The site addressed here, on a PemK-like protein from Companilactobacillus, mixes two kinds of chemistry. Aliphatic side chains lie among lysines on a helical face, beside a loop that presents aromatic rings and polar groups. A binder must cover the nonpolar surface while compensating any polar group it removes from water. All structures and binding effects described here are computed, not measured in a laboratory.

Target sequence: MKNGKPEQGDIIKVNFNPSLGHEQQGFRPAIIISNPLVSEFSNVWVCCPISHTDRNYPYYLSLPNNCLTDGKILIDQVKSLDLNNRDFKYIETIDESFKKKISIISKTLFDI

Starting 64-residue minibinder: SPTQQELAERLKELVATGNFPPPARRWLQKVIDYAEEQAKKGNVESPALYDLLAELVSGAEAQQ

The binder meets the target mainly through its helices 2 and 3. Each variant is made from the parent, meaning the best design up to that point, and every change refers to a binder residue.

## Variant 1

Together, p.Phe20Leu and p.Trp27Tyr are predicted to reduce affinity sharply compared with the parent. In the parent, loop residue Phe20 rests on target Pro58. Trp27, in helix 2, lies against target Tyr59, Ile75, Ile105, Thr108 and Leu109 and hydrogen-bonds to Thr108. The variant cannot be placed reliably on the target. Both replacements are smaller and may leave nonpolar surface uncovered, but their effects cannot be separated.

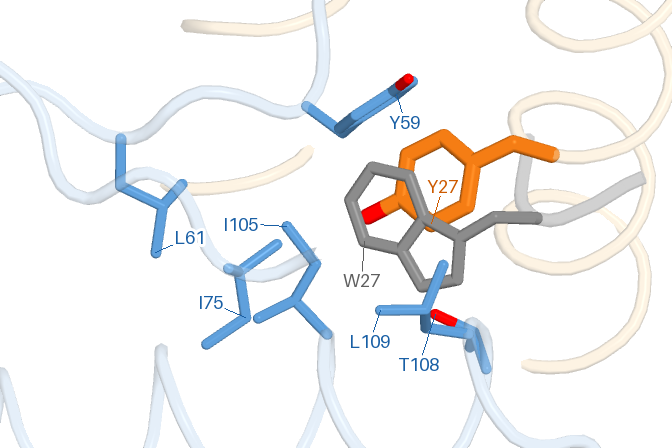
Close-up of p.Trp27Tyr with target Tyr59, Ile75, Ile105, Thr108 and Leu109, showing the old side chain in gray, the new one in orange and target residues in blue. Throughout, dashed lines are the polar contacts of just the one model drawn; a bond that most other predictions lack is treated as absent in the text.

## Variant 2

The effect of p.Glu55Tyr with p.Leu56Met, both in helix 3, is a large loss of predicted binding. Parental Glu55 contacts target Leu61, hydrogen-bonds to Ser62, including its backbone, and forms a salt bridge with Lys101. Leu56 only grazes target Pro58, Tyr59 and Leu61. No dependable binding mode emerges. Exchanging a carboxylate for a bulky neutral ring may dismantle the polar network, although methionine could also contribute.

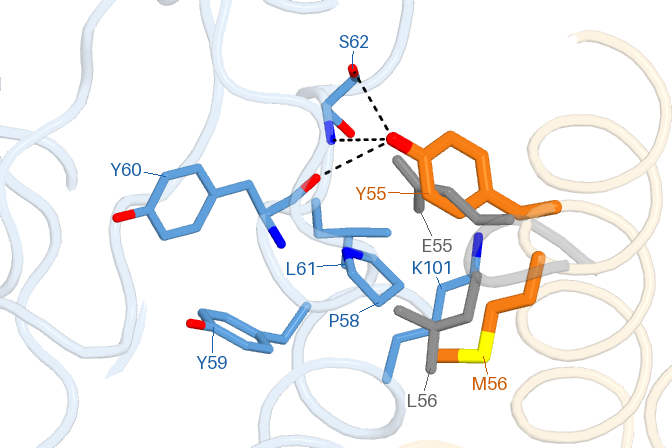
Close-up of p.Glu55Tyr and p.Leu56Met with target Pro58, Tyr59, Leu61, Ser62 and Lys101.

## Variant 3

After p.Leu56Met and p.Gln63Asn, the modelled interface is plausibly much less stable, and the binder's position is uncertain. Both helix 3 residues are peripheral in the parent: Leu56 skims the target loop, and Gln63 brushes target Asn56, Tyr57 and Pro58. Such light contacts do not explain so large a loss.

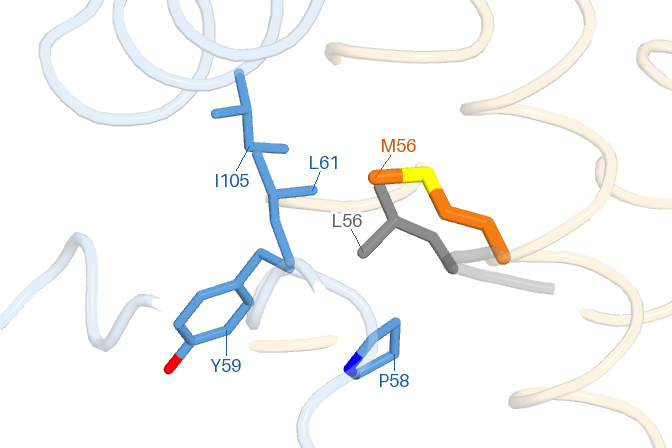
Close-up of p.Leu56Met with target Pro58, Tyr59, Leu61 and Ile105.

## Variant 4

The pair p.Ala24Thr and p.Glu55Phe is predicted to weaken affinity greatly. Ala24, in helix 2, originally sits against target Tyr59, and the variant yields no trustworthy complex. Phenylalanine can neither pair with target Lys101 nor accept hydrogen bonds from Ser62, while β-branched threonine suits a helix less well than alanine. Either could be responsible.

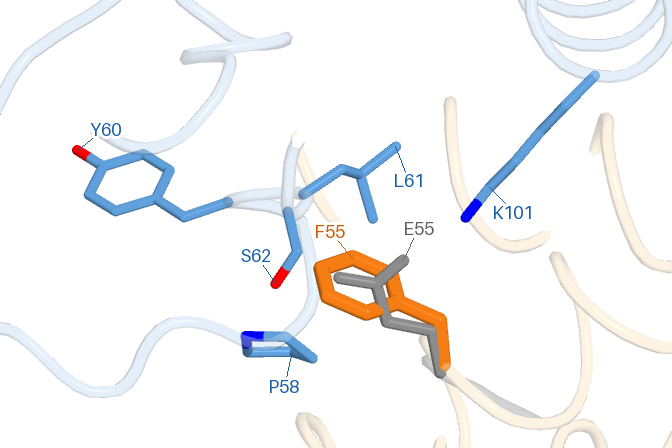
Close-up of p.Glu55Phe, laid onto the parent's pose, with target Leu61, Ser62 and Lys101.

## Variant 5

Introducing p.Gly59Ile and p.Ala62Val lowers predicted binding substantially. In the parent, these small helix 3 residues make glancing contact with the target, Gly59 at Pro58 and Ala62 at Asn56. The variant has no well-defined placement. Larger, β-branched side chains may crowd the target loop or strain the binder helix.

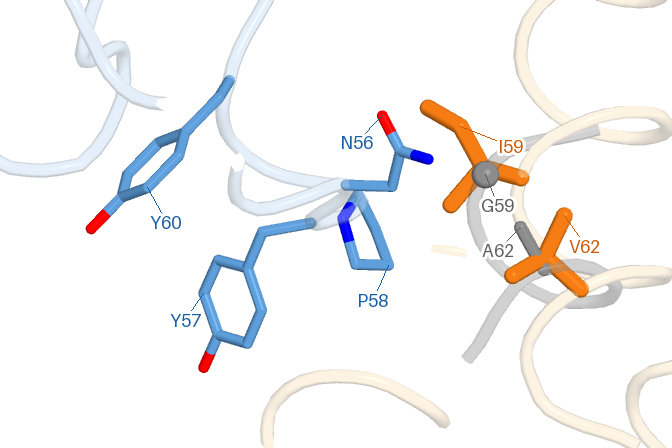
Close-up of p.Gly59Ile and p.Ala62Val with target Asn56, Tyr57, Pro58 and Tyr60.

## Variant 6

With p.Trp27Ala and p.Val31Gln, the computed interface is plausibly far less stable and is no longer reliably defined. Alanine removes the indole that spans the target's nonpolar patch. One turn along helix 2, glutamine puts a polar amide where Val31 meets target Thr108. Both changes probably diminish hydrophobic burial.

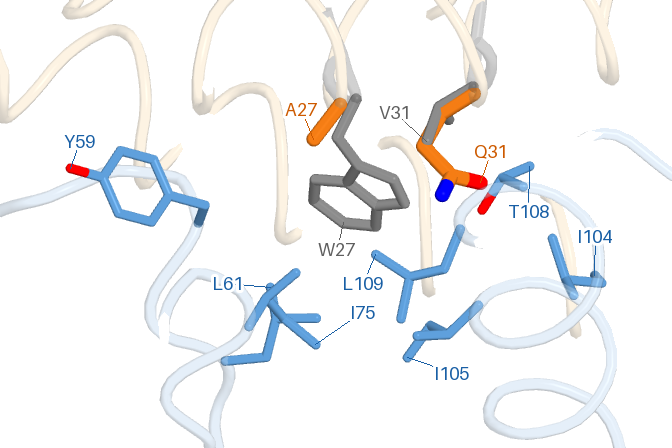
Close-up of p.Trp27Ala and p.Val31Gln, laid onto the parent's pose, with target Tyr59, Ile75, Ile105, Thr108 and Leu109.

## Variant 7

On its own, p.Lys30Arg is predicted to enhance affinity. Lys30, in helix 2, lies on target Thr108 and forms a salt bridge with Asp111. Arginine keeps the Thr108 contact but replaces the salt bridge with a hydrogen bond to the Asp111 backbone. Its longer reach and broad guanidinium group may suit this edge of the site in the present design. This variant becomes the parent.

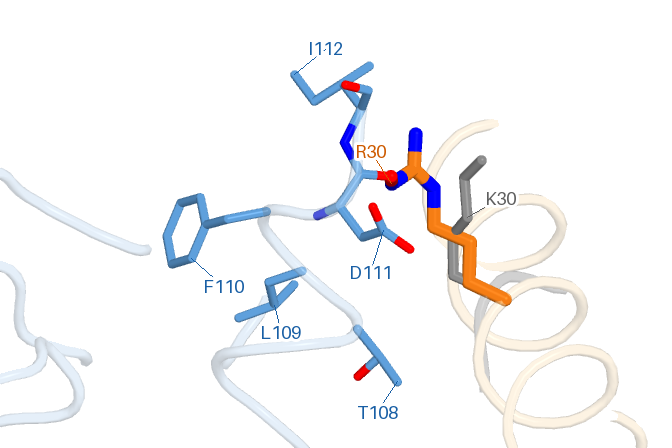
Close-up of p.Lys30Arg with target Thr108, Leu109, Phe110 and Asp111.

## Variant 8

The consequence of p.Arg30Phe with p.Leu56His is a steep fall in predicted binding, without a credible bound arrangement. Phenylalanine cannot donate the hydrogen bond that Arg30 makes to the backbone of target Asp111. Histidine brings a polar ring to where Leu56 now rests on target Pro58. Either mismatch could account for the result.

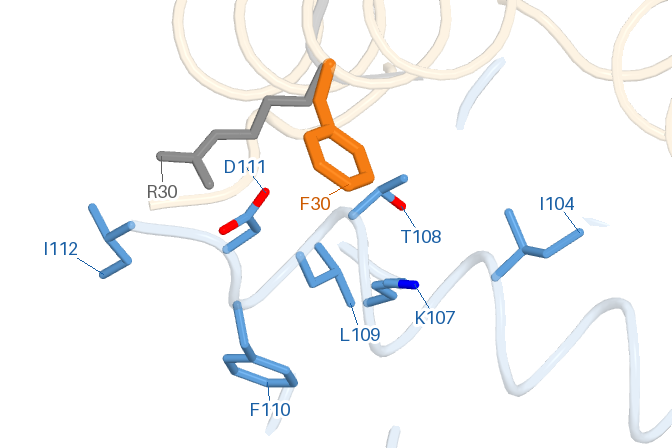
Close-up of p.Arg30Phe, laid onto the parent's pose, with target Lys107, Thr108 and Asp111.

## Variant 9

Following p.Glu55Leu and p.Leu56Phe, the modelled interface is plausibly much weaker, and its geometry is unresolved. Leucine could in principle preserve the contact of Glu55 with target Leu61, but it offers nothing polar to Ser62 or Lys101. Phenylalanine may also be too large for the space Leu56 occupies beside target Pro58.

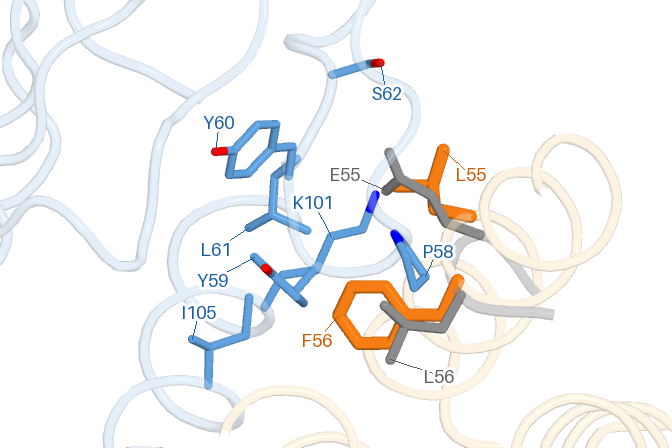
Close-up of p.Glu55Leu and p.Leu56Phe with target Pro58, Leu61, Ser62 and Lys101.

## Variant 10

The single change p.Glu55Asp is predicted to reduce affinity. Aspartate retains the salt bridge with target Lys101 but loses the Leu61 contact and the hydrogen bonds to Ser62. Binder Asp51 also gives up its own salt bridge with that lysine. Charge alone thus seems insufficient: with one methylene fewer, the carboxylate apparently cannot reach the target's helix and loop at once.

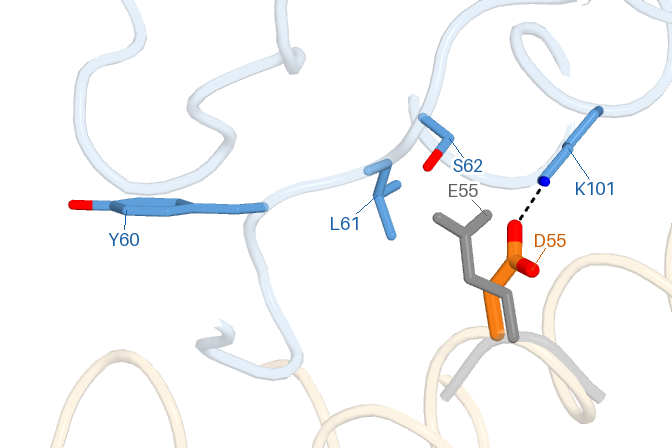
Close-up of p.Glu55Asp with target Tyr60, Leu61, Ser62 and Lys101.

## Variant 11

Combining p.Pro23Arg and p.Ser46Asp improves predicted binding. Neither Pro23, in helix 2, nor Ser46, in a loop, has a persistent target contact in the parent. Arg23 now brushes target Asp76, and Asp46 grazes target Ile104. These marginal contacts do not explain the gain, although longer-range attraction between Arg23 and the target aspartate might contribute. Both changes are carried forward.

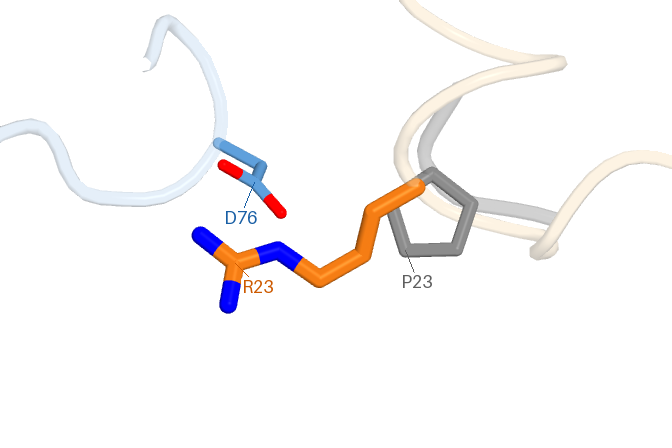
Close-up of p.Pro23Arg with target Asp76.

## Variant 12

After p.Trp27Phe, the computed interface is plausibly far less stable. Phenylalanine still touches target Tyr59, Ile75, Ile105 and Leu109, but both the packing and the hydrogen bond at Thr108 disappear. Because this change is isolated, it suggests that an aromatic ring is not enough. The position appears to need the extent of the indole together with its NH donor.

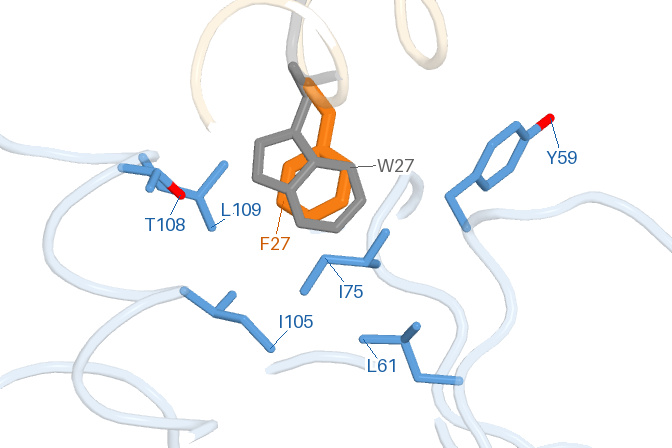
Close-up of p.Trp27Phe with target Tyr59, Ile75, Ile105, Thr108 and Leu109.

## Variant 13

The pair p.Ala24Leu and p.Arg30Lys is predicted to increase affinity over the parent. Where Ala24 meets only target Tyr59, Leu24 covers Tyr57, Pro58 and Tyr59 and makes a backbone hydrogen bond with Tyr59. The restored Lys30 keeps target Thr108 but loses the contact that arginine has with Asp111.

Elsewhere, binder Arg23 gains a backbone hydrogen bond with target Tyr59. Binder Ser58 hydrogen-bonds to target Asn56, against which binder Ala62 also settles. Binder Phe20 leaves target Pro58, and binder Leu52 leaves target Leu61. The pattern suggests a reseating against the target loop, perhaps driven by leucine, though neither change is tested alone in this parent. Both are carried forward.

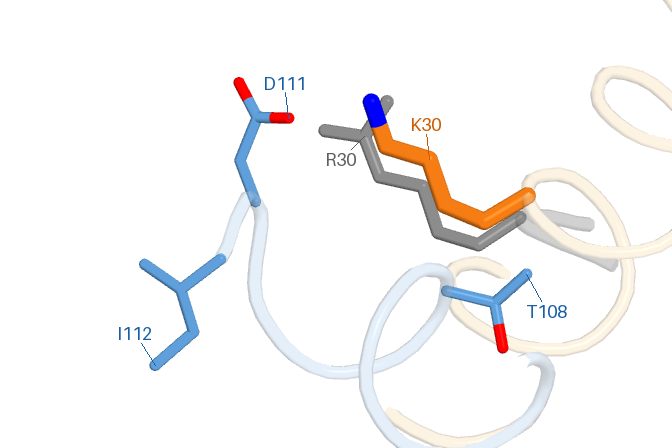
Close-up of p.Arg30Lys with target Thr108, Asp111 and Ile112.

## Variant 14

With p.Leu24Glu and p.Leu28Arg, predicted binding drops markedly, and no reliable complex forms in the model. In the parent, Leu24 covers the rings of the target loop, and Leu28, also in helix 2, lightly touches target Pro58. Placing charges here probably carries a desolvation cost, and losing Leu28 may also disturb the binder's own packing.

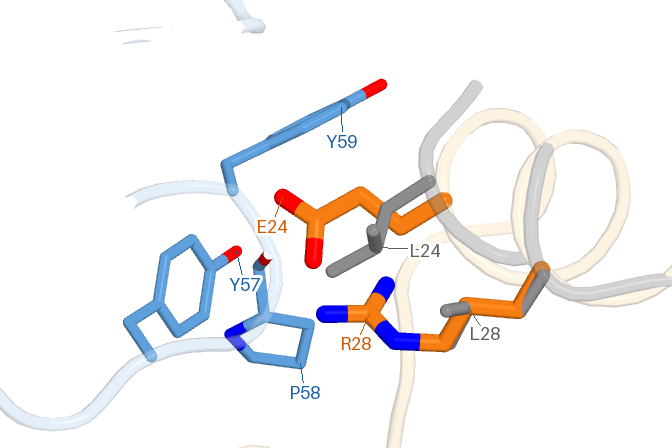
Close-up of p.Leu24Glu and p.Leu28Arg, laid onto the parent's pose, with target Tyr57, Pro58 and Tyr59.

## Variant 15

The modelled interface after p.Leu52Ala is plausibly much less stable. Leu52 projects from helix 3 onto target Lys101, Ile104 and Ile105, whereas the alanine variant finds no secure placement. A methyl group probably cannot fill the space between the isoleucines and the aliphatic part of the lysine.

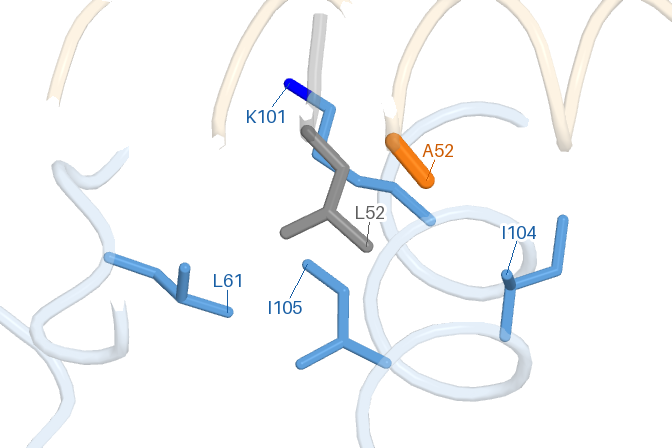
Close-up of p.Leu52Ala with target Leu61, Lys101, Ile104 and Ile105.

## Variant 16

Together, p.Leu49Phe and p.Glu55Asp are predicted to lower affinity severely. In helix 3, Phe49 contacts target Ile104 just as Leu49 does, gaining no new partner. Asp55 again keeps target Lys101 while losing Leu61 and Ser62. The loss exceeds that of variant 10, but the parent also differs, so the excess cannot be assigned to phenylalanine.

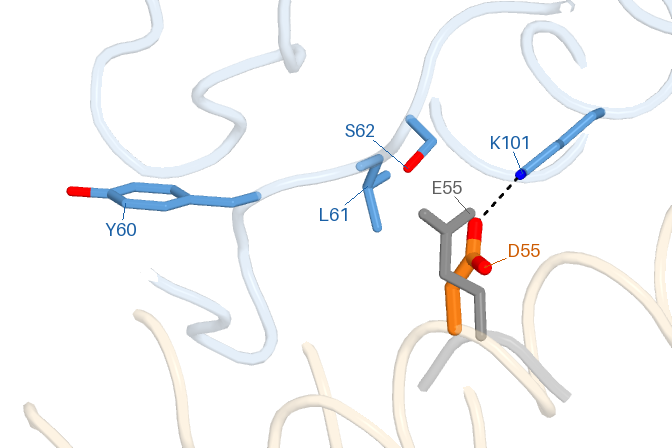
Close-up of p.Glu55Asp with target Tyr60, Leu61, Ser62 and Lys101.

## Variant 17

The effect of p.Glu55Gln is a large reduction in predicted binding. Glutamine preserves the contact with target Leu61, but the Lys101 salt bridge becomes a hydrogen bond and the bonds to Ser62 vanish. Binder Arg23 and Leu24 lose their backbone hydrogen bonds with target Tyr59, and Leu24 withdraws from Tyr57. A new contact between binder Gln63 and target Pro58 does not compensate. Taken with the aspartate variants, this suggests that position 55 needs both length and negative charge.

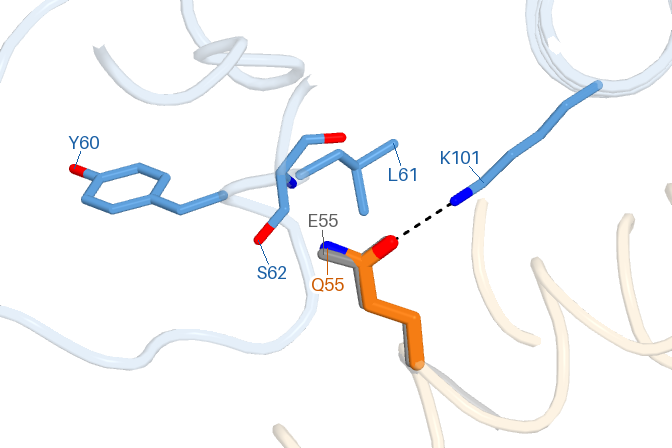
Close-up of p.Glu55Gln with target Tyr60, Leu61, Ser62 and Lys101.

## Final design and requirements of the site

The best design overall is variant 13, which is predicted to bind far better than the starting design and has a confidently modelled interface. It carries p.Pro23Arg, p.Ala24Leu and p.Ser46Asp, with position 30 back at its original lysine.

Final sequence: SPTQQELAERLKELVATGNFPPRLRRWLQKVIDYAEEQAKKGNVEDPALYDLLAELVSGAEAQQ

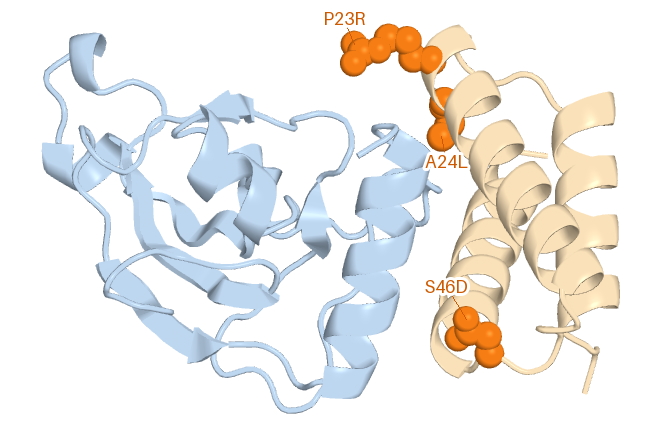
The whole final complex, with the target in pale blue, the binder in pale orange and side chains that differ from the start as orange spheres.

The predictions favor three binder anchors, each supported by isolated changes. Trp27 covers the nonpolar patch and hydrogen-bonds to target Thr108. Leu52 supplies aliphatic bulk against target Ile104 and Ile105. Glu55 links target Lys101 to Ser62 with a full-length acidic side chain. Around them, binder Val31, Tyr34, Ala48 and Leu49 cover the target's helical face, and either lysine or arginine serves at position 30, depending on context.

On evidence from paired changes, the predictions also favor binder Leu24 against target Tyr57, Pro58 and Tyr59, in a design that includes Arg23 and Asp46. They disfavor shrinking Trp27 or Leu52 and shortening or neutralizing Glu55. Less certainly, they argue against charges at binder positions 24 and 28, replacement of Leu56, and branched bulk at positions 59 and 62, where helix 3 approaches the target loop.